# An antibody Fv against HxsD

Target, the bacterial His-Xaa-Ser system protein HxsD: MADEQQPDLRLEFDESIHNVDAIKRAAYAMMKRAVCNIRMVDGVLVCELTAASDEPLEGLARDFRREVLDQDLRLSIEAQTEPLRNLVLGLAFSRVGQNGEVH

Starting heavy and light variable domains: VH: QVQLLESGGKLVKPGGSLRLSCAASGFTFSDFDMIWIRQAPGKGLEWISYIDGIGVVMIYADSLMGRFTISRDNAKNSLYLQMNSLRTEDTAVYYCARESPNDRFSPFLNGSAKHWGQGTLVTVSS VL: DIVMTQSPLSLPVTPGEPASISCRSSQSLLYSEGNNLFEWYLQKPGQSPQLLIYLASNRLSGVPDRFSGSGSGTDFTLKISRVEAEDAGVYYCMQRLRYPQTFGGGTKVEIK

The two are predicted to dock like this:
């Protein structure tokens, strides 16, 4: 087990603008391309990415930044529509219980 | 039954390193996100780190100043915390905990720590 | 970081009487209408913390109905309608809305 690993990329996001939860979702959406360590340093969210393959790092960084913005939007939309979404999902799953799994 | 057992806590000198382990049993380990929480003697609780079920997203509190690394080995049902450059303020009981979803339809929200280990004491002292 | 402020710090209670613990967050914990990412934990003497209340008002299975959580946004309350000896310990509030997740400073409930 490695004690510490050097990341391929170090991306910074302003904590006042970005939410760690959006970055977490972005990391999940890109899990086949990179592993992500998220550190909080004095109002800055520092994302340390380690690429899963030898892909060009500039493309990985660009795609990750775009995914963070997309997930920020998704979080905003979910907050606005969550009561209706929960109602619809509740009706759709009334006969099928949740298995308790964490996503 | 869900069981979590921390180990590896001991006395270390400032500047030293230590690795904590958390052995999990009674559930499918890789299905669950895990966290570390610590409690300094006579003090309150502090969330310090998170790792997702498959080990691709890790999150750390700023109080750790980049000195700690969370990891997991799903084949061994084990969670780890590597602690480097230890300071006296890192003296605490360290707990691992398993997160469970707050509701079944919000998979991206933070979960609740419904199961905790017993804790392992780390003492950082000259 | 979201600051969680508990009061009182210490709460001596006679068995059979009610107890009330307050927690205030520095930011709203409301994720969506009616859903506050706020929890109450109890740490009994010599034990690990245990979850009592999630989403501000939902009792975890096995928690007695004398425990009730209420509040929304920034102000939350835990009430114990009739304190029993096994309720002694330190109660912590916690927010799970933003990382780092943060706890209140604790309220020590002492019997007698």
């Amino acid at each position: 087990m490695a004690d510490e690993q050097q990341p391929d990329l170090r991306l910074e996001f302003d904590e006042s603008i970005h939410n760690v939860d959006a970055i977490k979702r972005a990391a999940y959406a890109m899990m086949k391309r990179a592993v992500c360590n998220i550190r909080m340093v004095d109002g800055v969210l520092v994302c340390e990415l380690t690429a899963a393959s030898d892909e060009p790092l500039e493309g990985l960084a660009r795609d990750f930044r775009r995914e963070v913005l997309d997930q920020d939007l998704r979080l905003s939309i979910e907050a606005q529509t969550e009561p209706l979404r929960n109602l619809v999902l509740g009706l759709a799953f009334s006969r099928v219980g949740q298995n308790g799994e964490v996503h | 039954q869900v069981q979590l057992l921390e180990s590896g806590g001991k006395l270390v000198k400032p500047g030293g390193s230590l690795r904590l382990s958390c052995a999990a049993s009674g559930f499918t380990f890789s299905d669950f996100d895990m966290i570390w929480i610590r409690q300094a003697p006579g003090k309150g609780l502090e969330w310090i780190s998170y790792i997702d079920g498959i080990g691709v997203v890790m999150i750390y509190a700023d109080s750790l100043m980049g000195r700690f690394t969370i990891s997991r080995d799903n084949a061994k049902n084990s969670l780890y915390l590597q602690m480097n450059s230890l300071r006296t303020e890192d003296t605490a009981v360290y707990y691992c905990a398993r997160e469970s979803p707050n509701d079944r339809f919000s998979p991206f929200l933070n979960g609740s720590a419904k199961h905790w280990g017993q804790g392992t004491l780390v003492t950082v002292s000259s | 970081d979201i600051v969680m402020t508990q009061s009182p710090l210490s709460l001596p209670v006679t068995p059979g009487e009610p107890a009330s613990i307050s927690c205030r967050s520095s930011q709203s914990l409301l994720y969506s209408e009616g859903n506050n990412l706020f929890e109450w934990y109890l740490q009994k003497p010599g034990q690990s913390p245990q979850l009592l209340i999630y989403l501000a008002s939902n009792r975890l299975s096995g928690v007695p109905d004398r425990f009730s959580g209420s509040g929304s946004g920034t102000d939350f309350t835990l009430k114990i309608s009739r304190v029993e000896a096994e309720d002694a310990g330190v109660y912590y509030c916690m927010q799970r809305l933003r990382y780092p997740q943060t706890f209140g400073g604790g309220t020590k409930v002492e019997i007698k």

Numbering is sequential along each chain. The site includes a target strand spanning Ala34 to Val41 and helical residues such as Val20, Lys24, Tyr28, Met31 and Glu82. Heavy CDR-H2 pairs with the strand through backbone hydrogen bonds, with CDR-H3, CDR-L1 and CDR-L3 also meeting the target.

All structures and binding outcomes here are predicted, not measured. Each candidate is built on and compared with the baseline, the best design so far.

## The loops around the site

What does heavy Arg104→Thr + heavy Pro107→Ser + light Tyr31→His do?

Result: Predicted binding is about unchanged. Light Tyr31 hydrogen-bonds to target Glu78, whereas histidine only grazes target Asn19 in a shifted pose. Neither new CDR-H3 residue makes steady contact. The Glu78 bond appears dispensable.

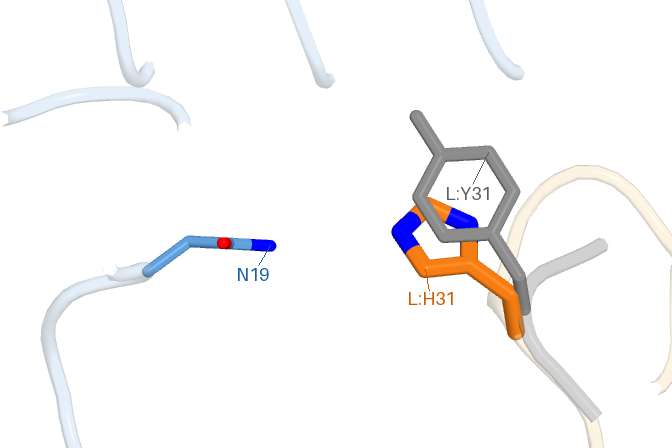
Light Tyr31→His near target Asn19, old binder overlaid on the new pose, with the old side chain gray, the new orange and the target blue. Only one of the repeated predictions is pictured each time, with dashes for its possible hydrogen bonds; some don't hold up in repeat predictions, and the text doesn't count them.

How does heavy Val56→His + light Tyr99→Arg fare?

Result: Computed binding goes down sharply, and the complex cannot be reliably placed. Heavy Val56 lies against target Met31, and light Tyr99 against target Val20 and Met40. Polar replacements may suit these greasy surfaces poorly, though either mutation could be responsible.

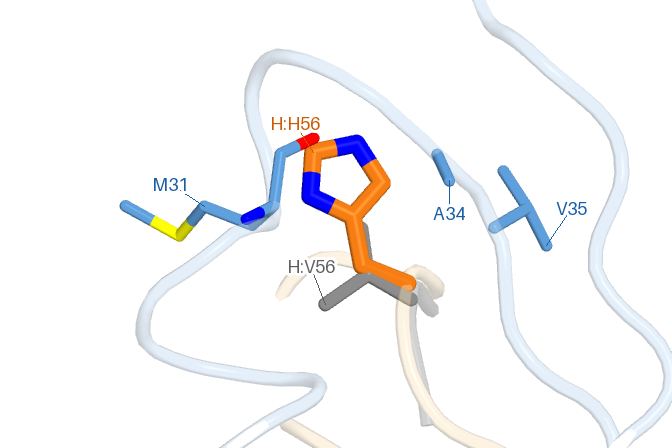
Heavy Val56→His with target Met31, Ala34 and Val35.

## The heavy-chain face and its neighbors

What follows from heavy Tyr50→Lys, in CDR-H2?

Result: Predicted binding is reduced, with no dependable pose. The tyrosine rests against target Lys24 and hydrogen-bonds to it. Lysine removes the ring and probably sets one positive charge against another.

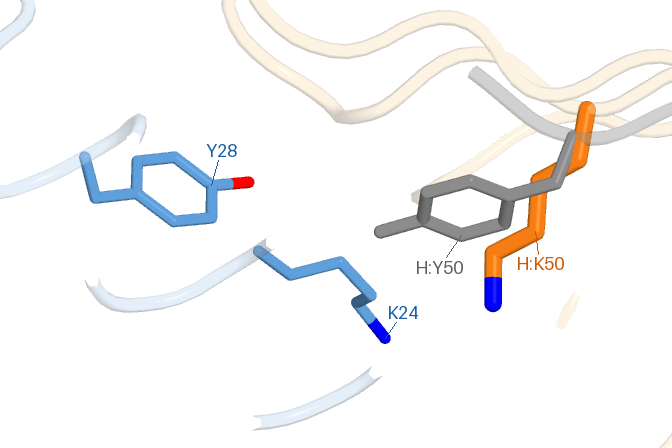
Heavy Tyr50→Lys with target Lys24 and Tyr28.

What about heavy Asp31→Phe, in CDR-H1?

Result: Computed binding holds level. Neither side chain touches the target consistently, so the added ring seems to have nothing to bury against.

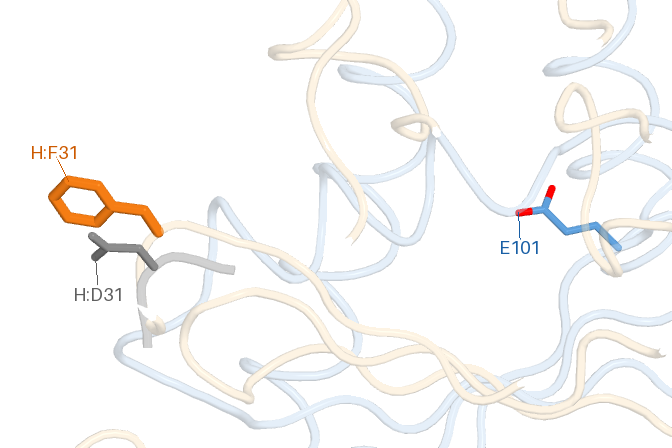
Heavy Asp31→Phe with target Glu101.

How does heavy Asp52→Trp + heavy Ile59→Phe + light Ser32→Tyr compare?

Result: Predicted binding is greatly reduced, and the pose is uncertain. In the baseline, heavy Asp52 hydrogen-bonds to target Tyr28, light Ser32 does so to target Glu82, and heavy Ile59 sits among target Val20, Lys24 and Ile38. Bulky rings could crowd any of these places.

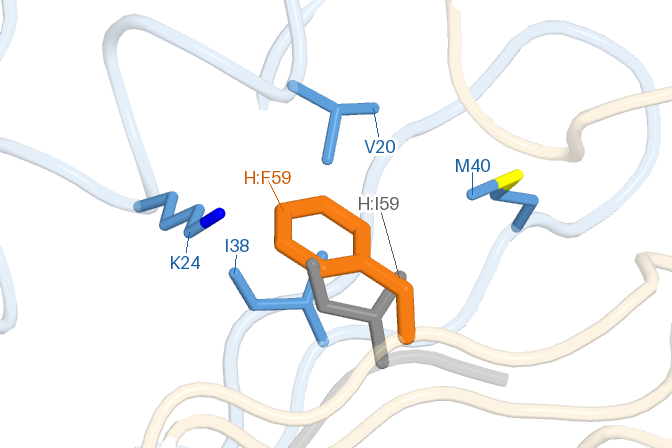
Heavy Ile59→Phe overlaid on the baseline pose, with target Val20, Lys24, Ile38 and Met40.

What happens with heavy Ile59→Tyr + heavy Phe105→Ile + light Tyr31→Phe?

Result: Computed binding drops steeply, leaving no trustworthy pose. The mutations remove the light-chain hydroxyl that bonds to target Glu78 and the CDR-H3 ring beside target Leu89. An aromatic at heavy 59 is shared with the previous candidate, making it a suspect, though it is not tested alone.

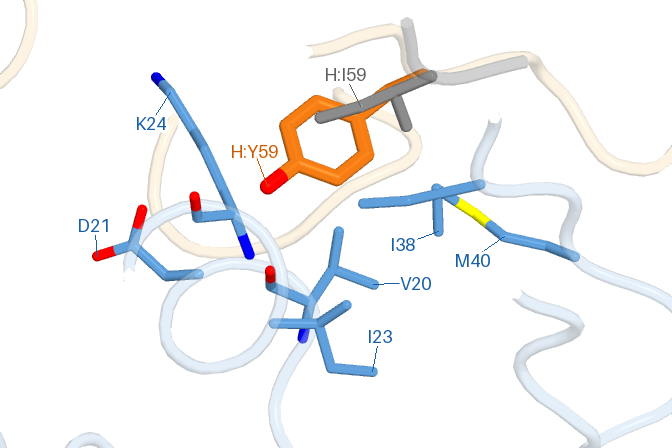
Heavy Ile59→Tyr overlaid on the baseline pose, with target Val20, Asp21, Ile23, Lys24, Ile38 and Met40.

What is the effect of heavy Asp31→Tyr + heavy Tyr50→Phe?

Result: There is little change in predicted binding. Heavy 31 stays out of steady contact. In a shifted pose, heavy Phe50 loses the hydrogen bond to target Lys24 but still leans on it. Together with the lysine result, this suggests the ring matters more than the hydroxyl.

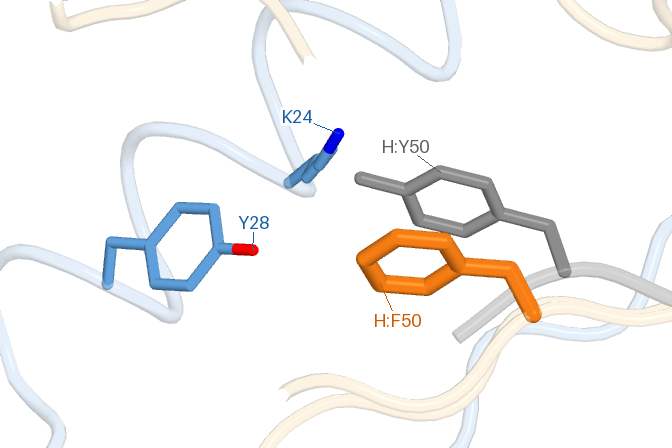
Heavy Tyr50→Phe with target Lys24 and Tyr28.

What does heavy Ile59→Pro do alone?

Result: Computed binding goes down heavily, and no pose is convincing. Proline probably cannot fill the space among target Val20, Lys24 and Ile38. It may also distort the backbone between heavy Met58 and Tyr60, both hydrogen-bonded to the target strand.

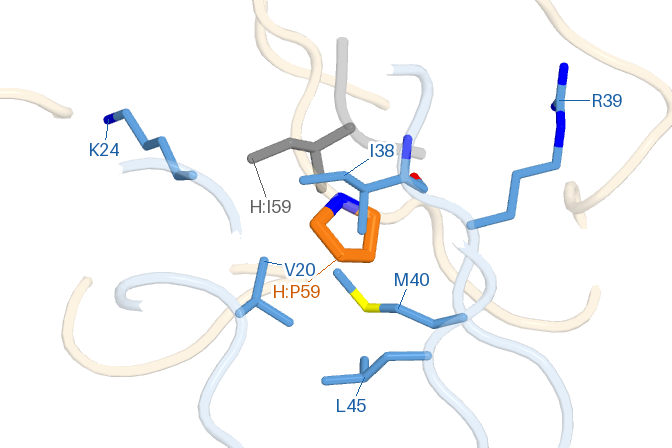
Heavy Ile59→Pro overlaid on the baseline pose, with target Val20, Lys24, Ile38, Arg39, Met40 and Leu45.

And heavy Ile59→Leu + heavy Pro101→Leu + heavy Ser106→Asn?

Result: Predicted binding stays much the same. Heavy Leu59 keeps target Val20 and Ile38 and trades Lys24 for Met40, suggesting that a similar-sized aliphatic fits. Heavy Leu101 reaches target Ala92, while heavy Asn106 makes only glancing contacts. As the pose moves, heavy Arg104 gains a hydrogen bond to target Tyr28 and heavy Tyr60 loses one to target Asn37.

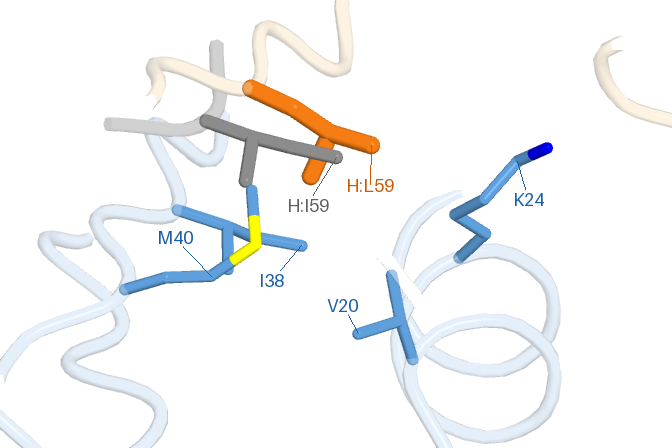
Heavy Ile59→Leu with target Val20, Lys24, Ile38 and Met40.

## CDR-H2 and CDR-H3

How does heavy Val56→Phe + heavy Ser100→Thr + heavy Phe105→Asp fare?

Result: Computed binding is essentially level. Heavy Phe56 keeps valine's contact with target Met31 and its backbone bond to Cys36, and adds Val35. Heavy Asp105 gives up phenylalanine's contacts with target Arg85 and Leu89, while heavy 100 has no steady partner before or after. Gains and losses may cancel.

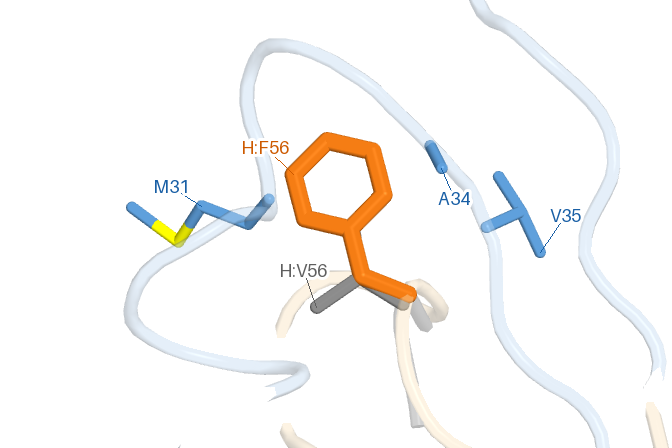
Heavy Val56→Phe with target Met31, Ala34 and Val35.

What about heavy Val56→Phe by itself?

Result: Predicted binding is improved, and this becomes the baseline. The ring again spans target Met31 and Val35, plausibly covering more hydrophobic surface than valine. The pose adjusts, bringing heavy Phe108 against target Tyr28 and into a backbone hydrogen bond with Lys24. The previous candidate's CDR-H3 mutations, taken together, apparently offset this benefit.

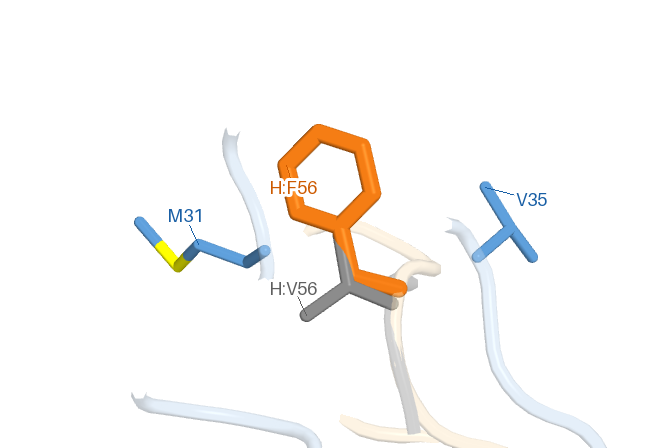
Heavy Val56→Phe with target Met31 and Val35.

What follows from heavy Asp52→Asn + heavy Gly53→Glu + heavy Ile54→Lys?

Result: Computed binding goes up, and all three are carried forward. In the Phe56 baseline, heavy Asp52 only brushes target Tyr28. Now heavy Asn52 and Glu53 both hydrogen-bond to that tyrosine, and heavy Phe56 also rests on it. Heavy 54 lacks steady contact either way. Closer engagement of Tyr28 is a likely reason, but no single mutation can be credited.

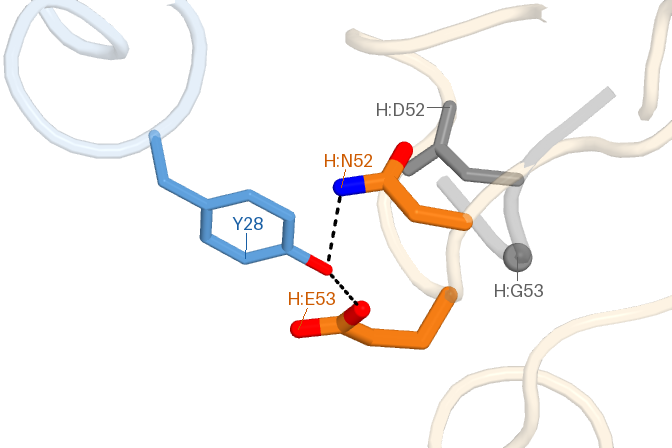
Heavy Asp52→Asn + Gly53→Glu with target Tyr28.

## Light-chain loops and heavy-chain loops

What does light Ser32→Val do in CDR-L1?

Result: Predicted binding hardly moves. Serine hydrogen-bonds with target Glu82 and Asn86, whereas valine just skims Glu82. Heavy Asn110 also loses a bond to target Lys24. These polar contacts may be worth little because water can replace them.

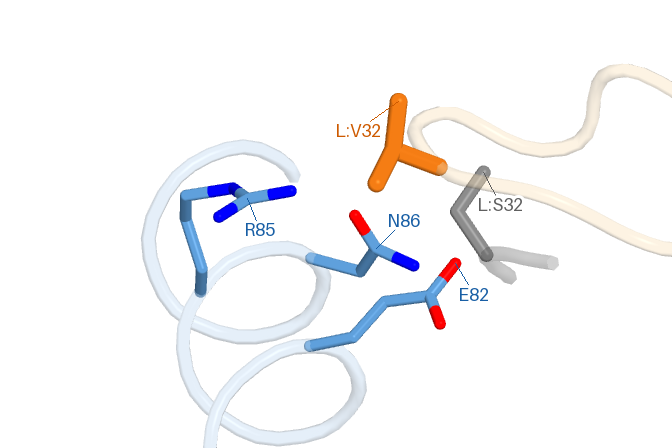
Light Ser32→Val with target Glu82, Arg85 and Asn86.

How does light Pro100→Asp, in CDR-L3, compare?

Result: Computed binding falls a long way. Proline sits against target Met40, while aspartate makes no lasting contact. The pose shifts, parting heavy Trp47 from Met40 and heavy Phe108 from target Lys24 and Arg25. A charge probably suits this nonpolar spot badly, and the loop may need proline's rigidity.

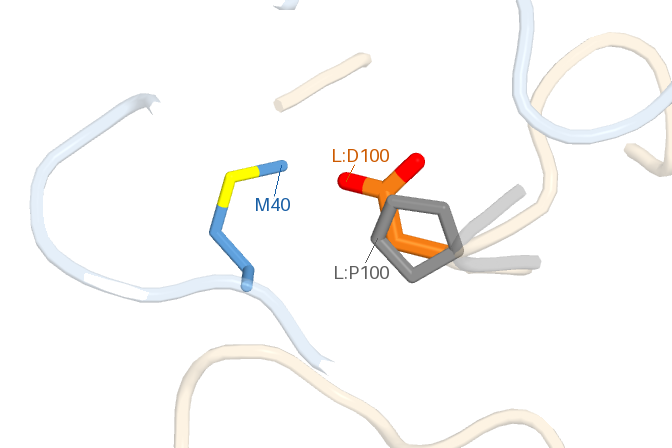
Light Pro100→Asp with target Met40.

What happens with heavy Phe32→Tyr, in CDR-H1?

Result: Predicted binding is about unchanged. Neither ring contacts the target steadily, so the hydroxyl seems to find no partner there.

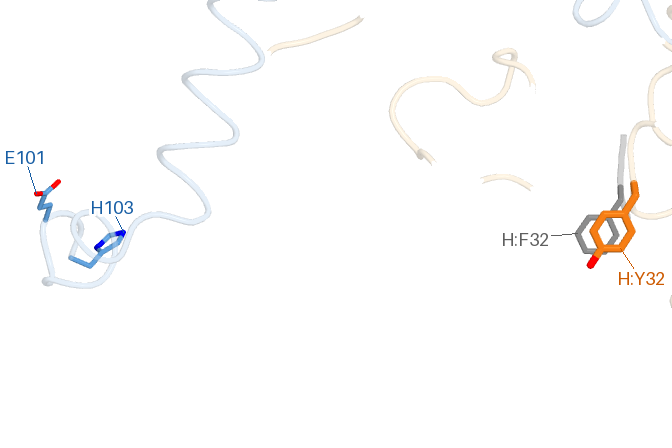
Heavy Phe32→Tyr with target Glu101 and His103.

What about heavy Arg98→Glu + heavy Phe108→Pro + light Pro100→Met?

Result: Computed binding goes down. Heavy 98 has no steady target contact in either form. Heavy Pro108 loses phenylalanine's hold on target Lys24 and Arg25 and merely grazes Asp21. In the altered pose, neither light Met100 nor heavy Trp47 holds target Met40. The causes cannot be separated, but being nonpolar may not be enough at light 100.

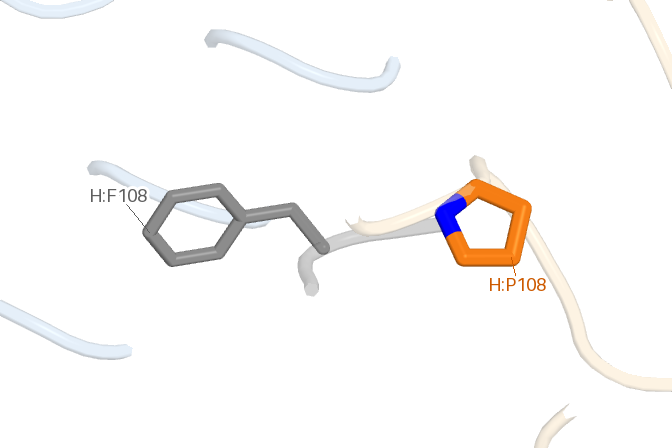
Heavy Phe108→Pro, old binder overlaid on the new pose, with no target residue near enough to draw.

What is the effect of heavy Phe56→Leu + light Asn36→Gln?

Result: Predicted binding is improved, and both mutations are kept. Leucine retains target Met31 and the Cys36 backbone bond but gives up Ala27, Tyr28 and Val35. As the pose shifts, heavy Val57 reaches Met31, and heavy Tyr50 gains a hydrogen bond to Tyr28 while heavy Asn52 loses one. Light 36 makes no steady contact before or after. Leucine may let its neighbors settle better, but it is not tested alone and the contacts do not clearly explain the gain.

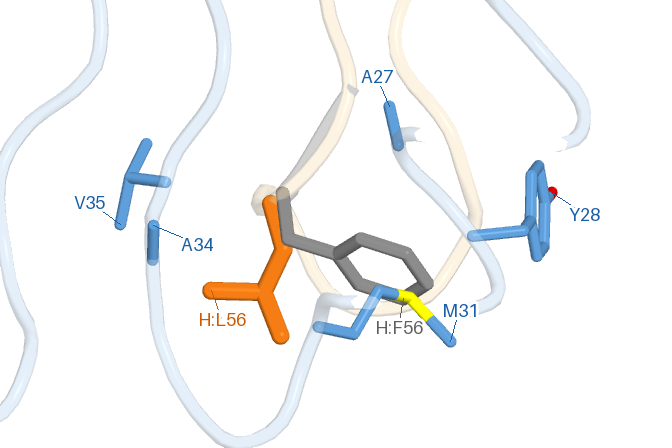
Heavy Phe56→Leu with target Ala27, Tyr28, Met31, Ala34 and Val35.

## The whole interface

The best design carries heavy Asp52→Asn + Gly53→Glu + Ile54→Lys + Val56→Leu, with light Asn36→Gln. Its predicted binding is far better than the start's, and its interface is modelled with confidence.

Its sequence: VH: QVQLLESGGKLVKPGGSLRLSCAASGFTFSDFDMIWIRQAPGKGLEWISYINEKGLVMIYADSLMGRFTISRDNAKNSLYLQMNSLRTEDTAVYYCARESPNDRFSPFLNGSAKHWGQGTLVTVSS VL: DIVMTQSPLSLPVTPGEPASISCRSSQSLLYSEGNQLFEWYLQKPGQSPQLLIYLASNRLSGVPDRFSGSGSGTDFTLKISRVEAEDAGVYYCMQRLRYPQTFGGGTKVEIK

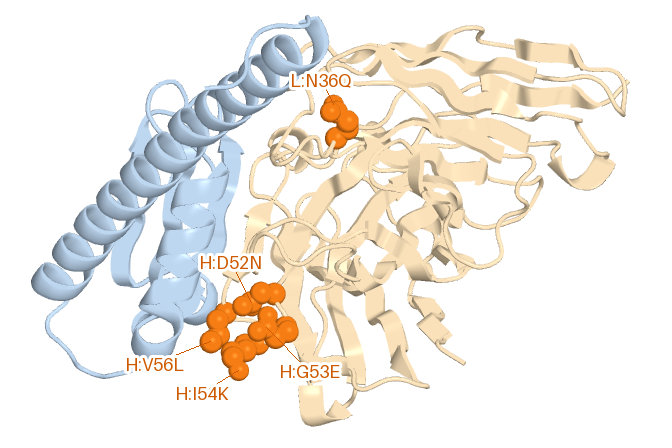
The final complex, target pale blue and binder pale orange, with side chains that differ from the start as orange spheres.

## What HxsD wants from a binder

The predictions favor a heavy-chain backbone that pairs with target Cys36 and Ile38 through positions 56, 58 and 60. Along it, they favor leucine or phenylalanine at heavy 56 against target Met31, and isoleucine or leucine at heavy 59 against target Val20 and Ile38.

On the helix, they favor an aromatic at heavy 50 beside target Lys24, and keeping heavy Phe108 against target Arg25 and Tyr28. Heavy Asn52, Glu53 and Lys54 are favored as a set. Target Met40 is best covered by light Pro100 and heavy Trp47. The final model also has salt bridges from light Glu33 to target Arg85 and light Arg98 to target Asp21, neither tested by mutation.

The predictions argue against lysine at heavy 50, proline at heavy 59 and aspartate at light 100. Less certainly, they disfavor aromatics at heavy 59, and the pairing of heavy His56 with light Arg99. The mutations tried at positions 31 and 32 of CDR-H1 and CDR-L1 offer no computed gain.